The starting design was a nanobody (VHH) modelled against a DUF7673 domain-containing protein from Xanthomonadaceae.

Target sequence: MNEKTKAALERLLAVAGYDSGQSRRVTDFLLSWWNAESCGKFDPTDMWGLDGDIRVDVVTVLIFIASHQTYPDTLGYGREFERLVAEWRPHLVNKY

Starting nanobody: EVQLVESGGGLVQPGGSLRLSCAASGYTFSMYSQGWYRQAPGKGREFVAAINNDGSTNYADSVKGRFTISRDNSKNTVYLQMNSLRAEDTAVYYCAAKYGDRRPYSYWGQGTQVTVSS

Predicted structure:
Amino acid sequence: MNEKTKAALERLLAVAGYDSGQSRRVTDFLLSWWNAESCGKFDPTDMWGLDGDIRVDVVTVLIFIASHQTYPDTLGYGREFERLVAEWRPHLVNKY
Amino acid sequence: EVQLVESGGGLVQPGGSLRLSCAASGYTFSMYSQGWYRQAPGKGREFVAAINNDGSTNYADSVKGRFTISRDNSKNTVYLQMNSLRAEDTAVYYCAAKYGDRRPYSYWGQGTQVTVSS
């Protein structure tokens, strides 16, 4: 993962840490990569509700996903994505 | 830092039993599926057993009825009870963890040696 893509991902993780409508849309994108089956799929029209620089970061990470068959925990972001699940998909925590 | 630490391996006679443990840290254990793999000298790594976060289990055909996987989320630990051991079970046993059923395993332990020999 090159530095450009890493920086884009880390900016998206920061946006997802807020409680705004953009935070929700970015989180939906990130969690669809994490595990779409349980966390939900990403609707591309949600990008219409993102500021231009955030939208560019989404596209940067999406290009990486399209060209690499790897997941965020393998890239060292497991804790960050677990926090997103706990915060935005609480029904999945301790569901078993 | 994620750590998976296997224990409970050793030397046992054919027909004997061993219980393997794998202590996990650095990730949210209850969110992940846990598995056991083994690798005999000069061979590839082979699936043994898995237990999902919902408690459902899967076994390799070669171990069904002899091995039982279980988990204790309060101790962040997965177990492999191995009964009726055979020489063919001799291998290094690895614990592994993954998020969800369709993803590759993301975390691996360093392994524990099981030797079945008279």

Residues are numbered sequentially along each chain, not by an antibody scheme. The nanobody sat on a patch of helices and loops. In its CDR1, T28 and Y32 hydrogen-bonded to target E82, Y32 also leaned on target W34, and M31 lay against target E82 and V93. In CDR2, D54 rested on target Y96.

In CDR3, Y99 packed against target W34 and N35, and R102 formed a salt bridge with target E37. Binder R103 reached target W34, Y71 and D73, binder P104 lay on target Y71, and binder S106 hydrogen-bonded to target D73 and T74.

All structures, and every verdict on whether a mutation helped or hurt binding, came from computation rather than experiment. Each variant was made from, and compared with, the best design so far, called the parent sequence.

## Variant 1: N53R/D54Y

In CDR2, N53 only grazed target Y96, while D54 packed against it. With N53R/D54Y, predicted binding was far weaker. The variant had no reliable pose, so contacts could not explain the loss. Larger side chains may have crowded this edge of the site, but neither mutation could be blamed alone.

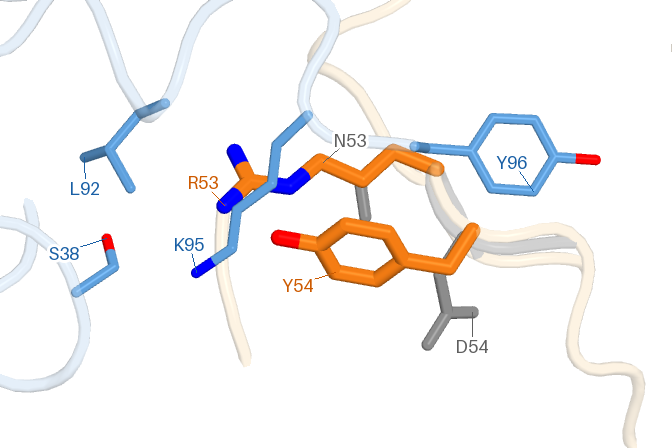
N53R/D54Y laid onto the parent's pose, with old side chains in gray, new ones in orange, and target S38, L92, K95 and Y96 in blue. Only one of the repeated predictions is pictured each time, with dashes for its possible hydrogen bonds; the description keeps to bonds found in a majority of the models.

## Variant 2: R103V

R103V replaced an arginine that hydrogen-bonded to the backbone of target W34, lay against Y71 and formed a salt bridge with D73. The variant was far inferior by the score and could not be placed with confidence. Valine is short and uncharged, and its side chain donates no hydrogen bonds, so it probably could not stand in for arginine.

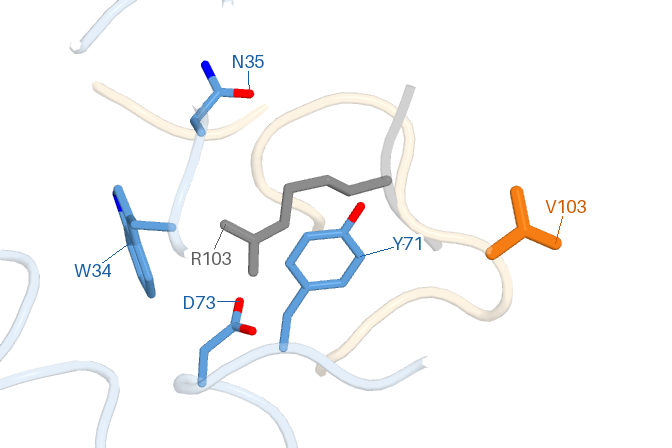
R103V laid onto the parent's pose, beside target W34, N35, Y71 and D73.

## Variant 3: Y27S/R103I

Y27S shortened a CDR1 residue that brushed target R79 and E82, and R103I put isoleucine where arginine had met target W34, Y71 and D73. Predicted binding was much weaker, and no dependable pose emerged. Isoleucine offers more nonpolar surface than valine but still no partner for an aspartate. That was a plausible cause, although Y27S may have contributed.

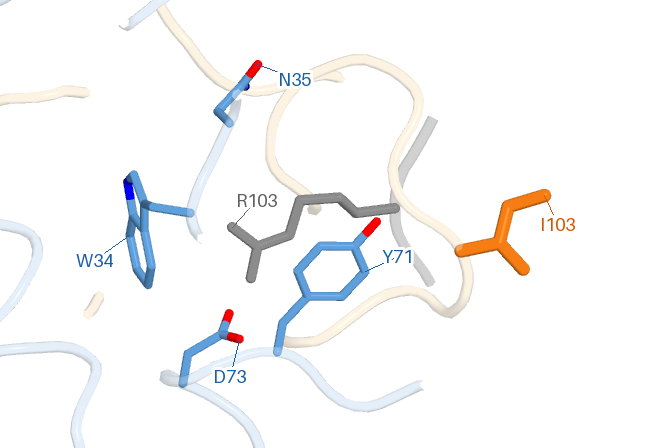
R103I with target W34, N35, Y71 and D73.

## Variant 4: G55D/R103G

G55D added an acid at a CDR2 position in marginal contact with target Y96, while R103G removed the side chain paired with target D73. By the score, this variant was far inferior, and its placement was uncertain. Glycine cannot form the salt bridge and may also have loosened CDR3. The effect of G55D could not be separated.

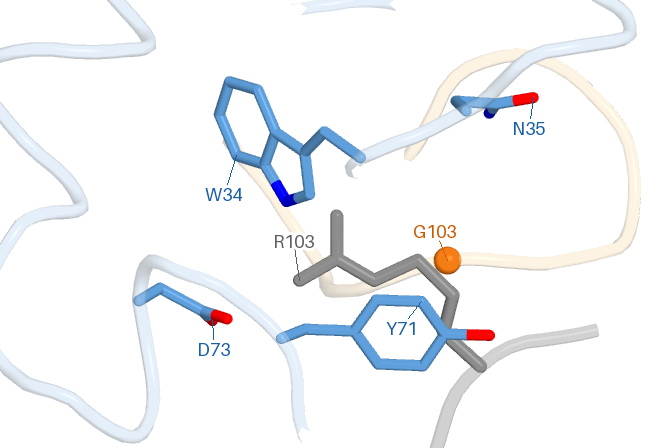
R103G near target W34, N35, Y71 and D73.

## Variant 5: Y99F/R103K

Y99F took the hydroxyl from the ring lying against target W34 and N35, and R103K exchanged the arginine at target D73 for another cation. Predicted binding was far weaker, with no trustworthy pose. Lysine keeps the charge but lacks the flat guanidinium group, which can rest on a ring while donating hydrogen bonds. That difference may have mattered, but so may the missing hydroxyl.

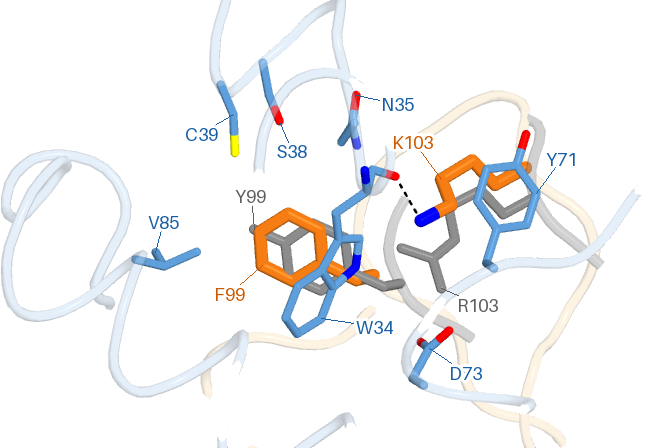
Y99F/R103K among target W34, N35, S38, C39, Y71, D73 and V85.

## Variant 6: Y99F

Here Y99F, at the contact with target W34 and N35, was made alone. The variant was inferior by the score, though by less than the double mutant, suggesting that R103K had added to that loss.

F99 kept the old packing, also reached target C39 and V85, and made a backbone hydrogen bond to target N35. Binder D101 gained a backbone hydrogen bond to the same asparagine, while binder D54 lost its contact with target Y96. New contacts therefore did not guarantee a better design. The hydroxyl may suit this partly polar surface, but the contacts did not show how.

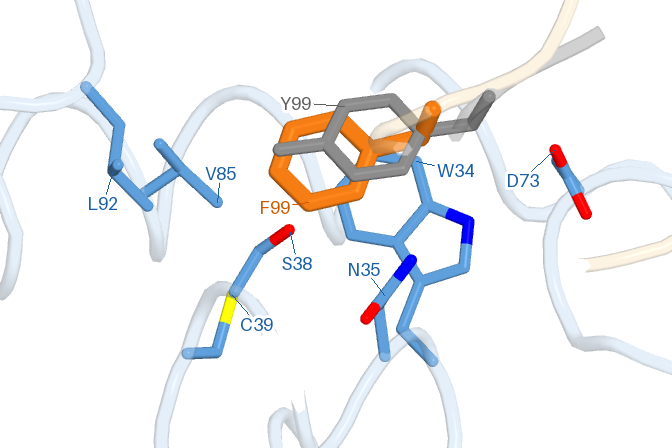
Y99F with target residues including W34, N35, C39 and V85.

## Variant 7: R102K

R102K altered the CDR3 arginine that formed a salt bridge with target E37. Predicted binding was weaker. K102 made only glancing contact with E37, probably because lysine has a shorter reach and cannot meet a carboxylate with the same geometry. Keeping the charge did not keep the salt bridge.

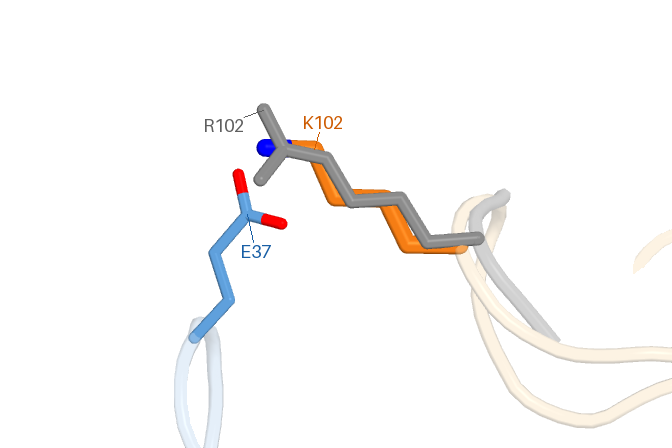
R102K beside target E37.

## Variant 8: R103M

R103M placed a long, flexible, neutral side chain where arginine had engaged target W34, Y71 and D73. It proved far inferior by the score and gave no convincing pose. Methionine can pack against aromatic rings, so the result suggested that length and packing were not enough, and that this parent sequence relied on arginine's charged, hydrogen-bonding tip.

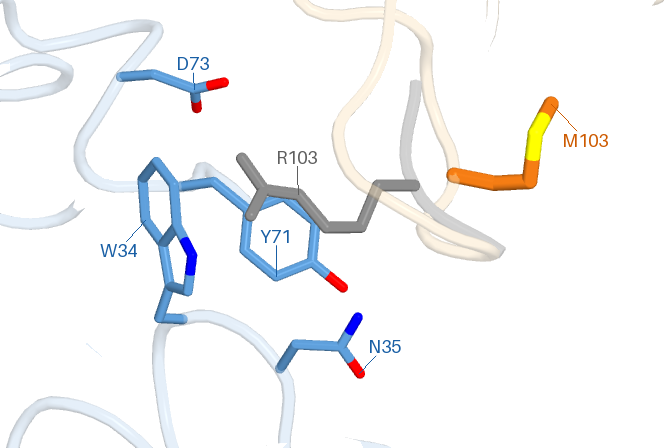
R103M with target W34, N35, Y71 and D73.

## Variant 9: N53Y/P104L

N53Y enlarged the CDR2 residue that grazed target Y96, and P104L replaced the CDR3 proline resting on target Y71. Predicted binding was stronger, and this variant became the parent sequence.

L104 packed against target Q69 as well as Y71, whereas Y53 found no steady partner. The pose also shifted. Binder Y32 traded its hydrogen bond to target E82 for one to D73, and binder R102 gained a hydrogen bond to the backbone of target W34 and packing against Y71. Binder M31 left target E82, and binder D54 left target Y96. Leucine may have covered more surface or freed the backbone from proline's constraint, but neither mutation was tested alone.

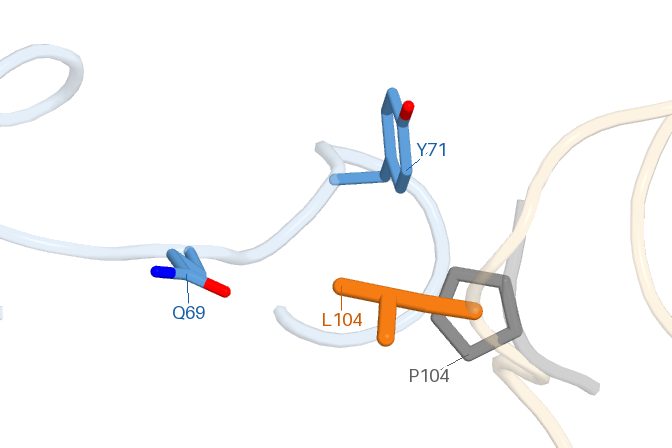
P104L beside target Q69 and Y71.

## Variant 10: Y27G/S106N

Y27G removed a ring in light contact with target E82, and S106N enlarged a serine that sat against target D73 and T74 and hydrogen-bonded to them. Relative to the new parent sequence, predicted binding was far weaker, and the complex could not be modelled reliably. Asparagine may have been too large for the serine's place, or glycine may have destabilized CDR1.

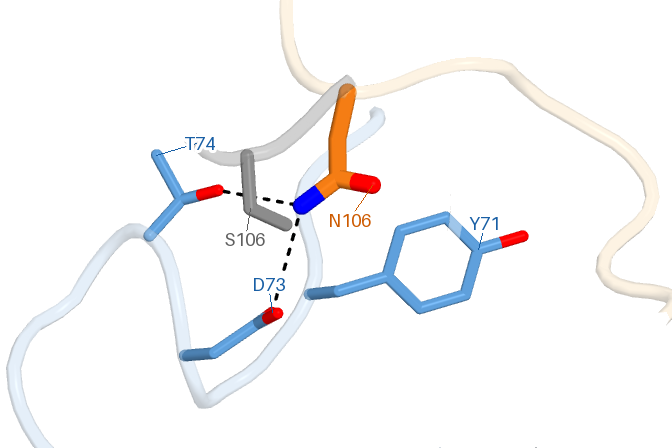
S106N with target Y71, D73 and T74.

## Variant 11: Y99L/Y105F

Y99L exchanged the ring against target W34 and N35 for a branched aliphatic group, and Y105F trimmed a residue that skimmed target T74. The pair was far inferior by the score, with no clear pose. Since even phenylalanine had fallen short at position 99, losing both ring and hydroxyl was a likely cause, though Y105F could have shared in it.

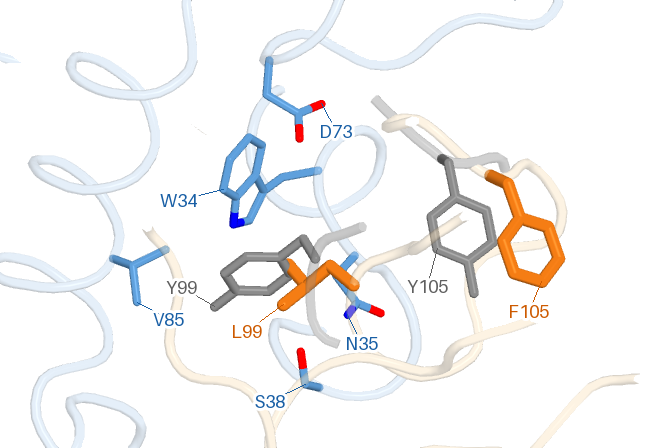
Y99L/Y105F with target W34, N35, S38, D73 and V85.

## Variant 12: Y53Q

Y53Q changed the CDR2 tyrosine that had no stable contact with the target. The variant was superior by the score and became the parent sequence, carrying Q53 and L104 forward.

Q53 packed against target Y96, and binder D54 regained its own contact with that ring. Glutamine is slimmer and more flexible than tyrosine, which may have let CDR2 settle against Y96. A mutation inherited from a successful pair could thus still be improved upon.

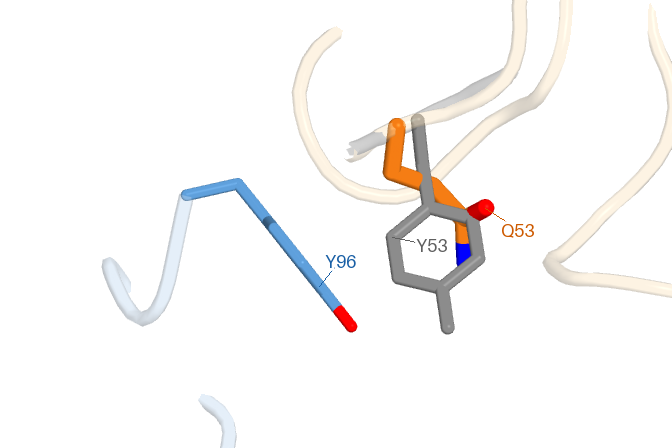
Y53Q beside target Y96.

## Variant 13: Y99I/D101E

Y99I replaced the tyrosine on target W34 and N35, and D101E lengthened an acid that lay against the like-charged target E37. Predicted binding was much weaker, and no pose was well supported. Isoleucine probably could not reproduce the flat ring's packing, and glutamate may have increased repulsion from E37. The two effects were not separated.

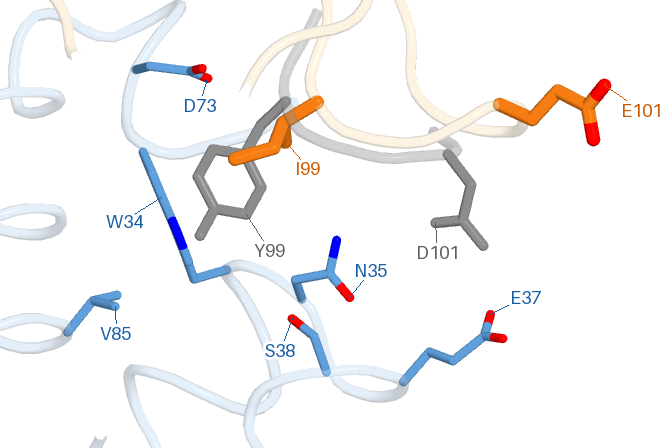
Y99I/D101E laid onto the parent's pose, with target residues including W34, N35 and E37.

## Variant 14: D54N/Y107L

D54N neutralized the residue resting on target Y96, and Y107L replaced a CDR3 ring lying against target D73. The result was far inferior by the score.

N54 had no steady target contact, although L107 still met D73. Binder L104 lost its packing against target Q69, and binder S106 its hydrogen bond to target T74. The charge of binder D101 was no longer close to target E37, but any relief was evidently outweighed. The mutations seemed to disturb the seating of both loops, with neither singled out as the cause.

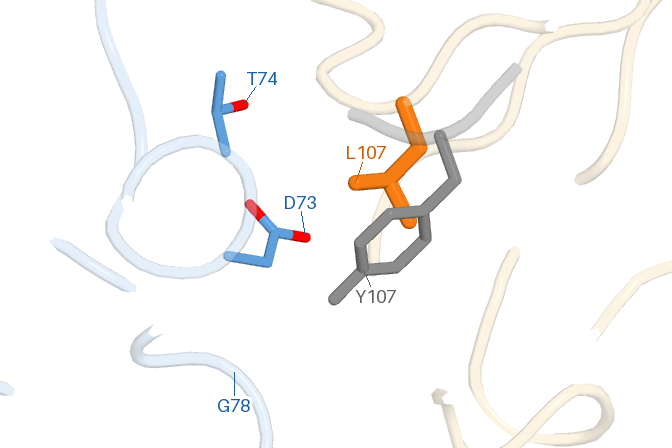
Y107L with target D73, T74 and G78.

## Variant 15: S106D

S106D changed only the serine hydrogen-bonded to target D73 and T74. Predicted binding became far weaker, leaving no reliable pose to inspect. Aspartate would bring a negative charge next to D73, remove a hydrogen-bond donor and add bulk. The earlier variant containing neutral asparagine was also consistent with a preference for a small hydroxyl side chain here.

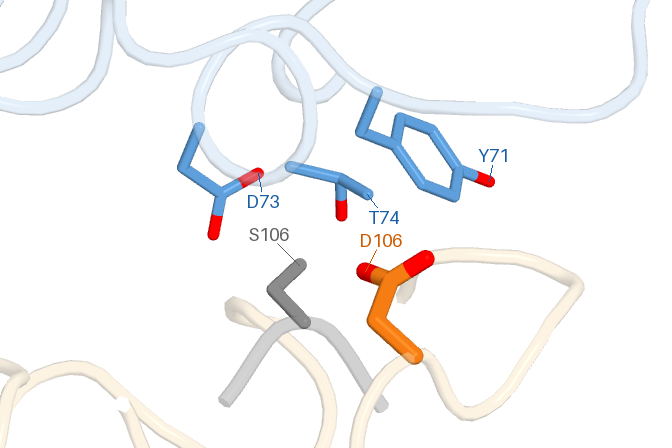
S106D near target Y71, D73 and T74.

## Variant 16: Y99F/L104D

Y99F, at target W34 and N35, was combined with L104D, at the leucine covering target Q69 and Y71. This variant was far inferior by the score and could not be confidently positioned. Y99F had already been unfavorable in an earlier parent sequence. Aspartate probably added a penalty, since a carboxylate is costly to strip of water and packs poorly on an aromatic face.

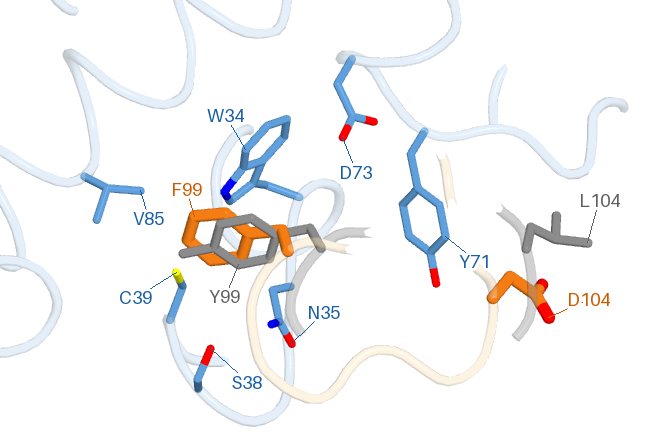
Y99F/L104D with target residues including W34, N35, Y71 and D73.

## Variant 17: Y32D/Y99F

Y32D replaced the CDR1 tyrosine hydrogen-bonded to target D73, while Y99F altered the ring against target W34 and N35. Predicted binding was far weaker, and the pose was unresolved. A short, acidic side chain would be unlikely to replace tyrosine's bond to D73, although its share of the loss could not be separated from that of Y99F.

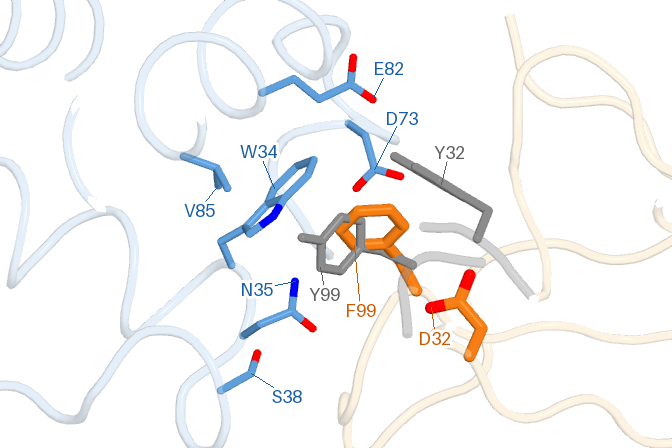
Y32D/Y99F with target W34, N35, S38, D73, E82 and V85.

## The final design and what the target wanted

The best design was variant 12, which differed from the start by N53Q/P104L.

Final nanobody: EVQLVESGGGLVQPGGSLRLSCAASGYTFSMYSQGWYRQAPGKGREFVAAINQDGSTNYADSVKGRFTISRDNSKNTVYLQMNSLRAEDTAVYYCAAKYGDRRLYSYWGQGTQVTVSS

Its predicted binding was far stronger than that of the starting design, and its interface was modelled with moderate confidence.

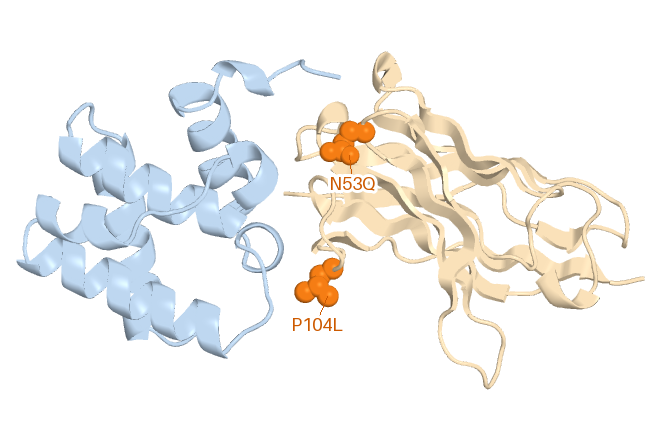
The whole final complex, with the target in pale blue, the binder in pale orange and the side chains changed by N53Q/P104L as orange spheres.

The predictions favored an interface carried mainly by CDR3, with an arginine that hydrogen-bonded to the backbone of target W34, lay on Y71 and paired with D73. Binder R103 filled that role at the start and R102 in the final model, so both arginines were worth keeping. Around them, the preferred binder residues were tyrosine at 99 against target W34 and N35, nonpolar leucine at 104 over target Q69 and Y71, and a small serine at 106 bonding to target D73 and T74.

At the edges, the favored design had binder T28 hydrogen-bonded to target E82, binder Y32 and Y107 meeting target D73, and binder M31, Q53 and D54 gathered around target Y96. Of these positions, only 53 was tested alone, and there glutamine was superior to tyrosine by the score.

The predictions argued against an acid at binder position 106 and, less directly, at 32 and 104, all facing the region around target Y71 and D73. They also disfavored neutral replacements for R103 in the starting design, and even the conservative mutations R102K and Y99F. At these positions, the target appeared to want a particular shape and hydrogen-bonding pattern as well as the general chemical class.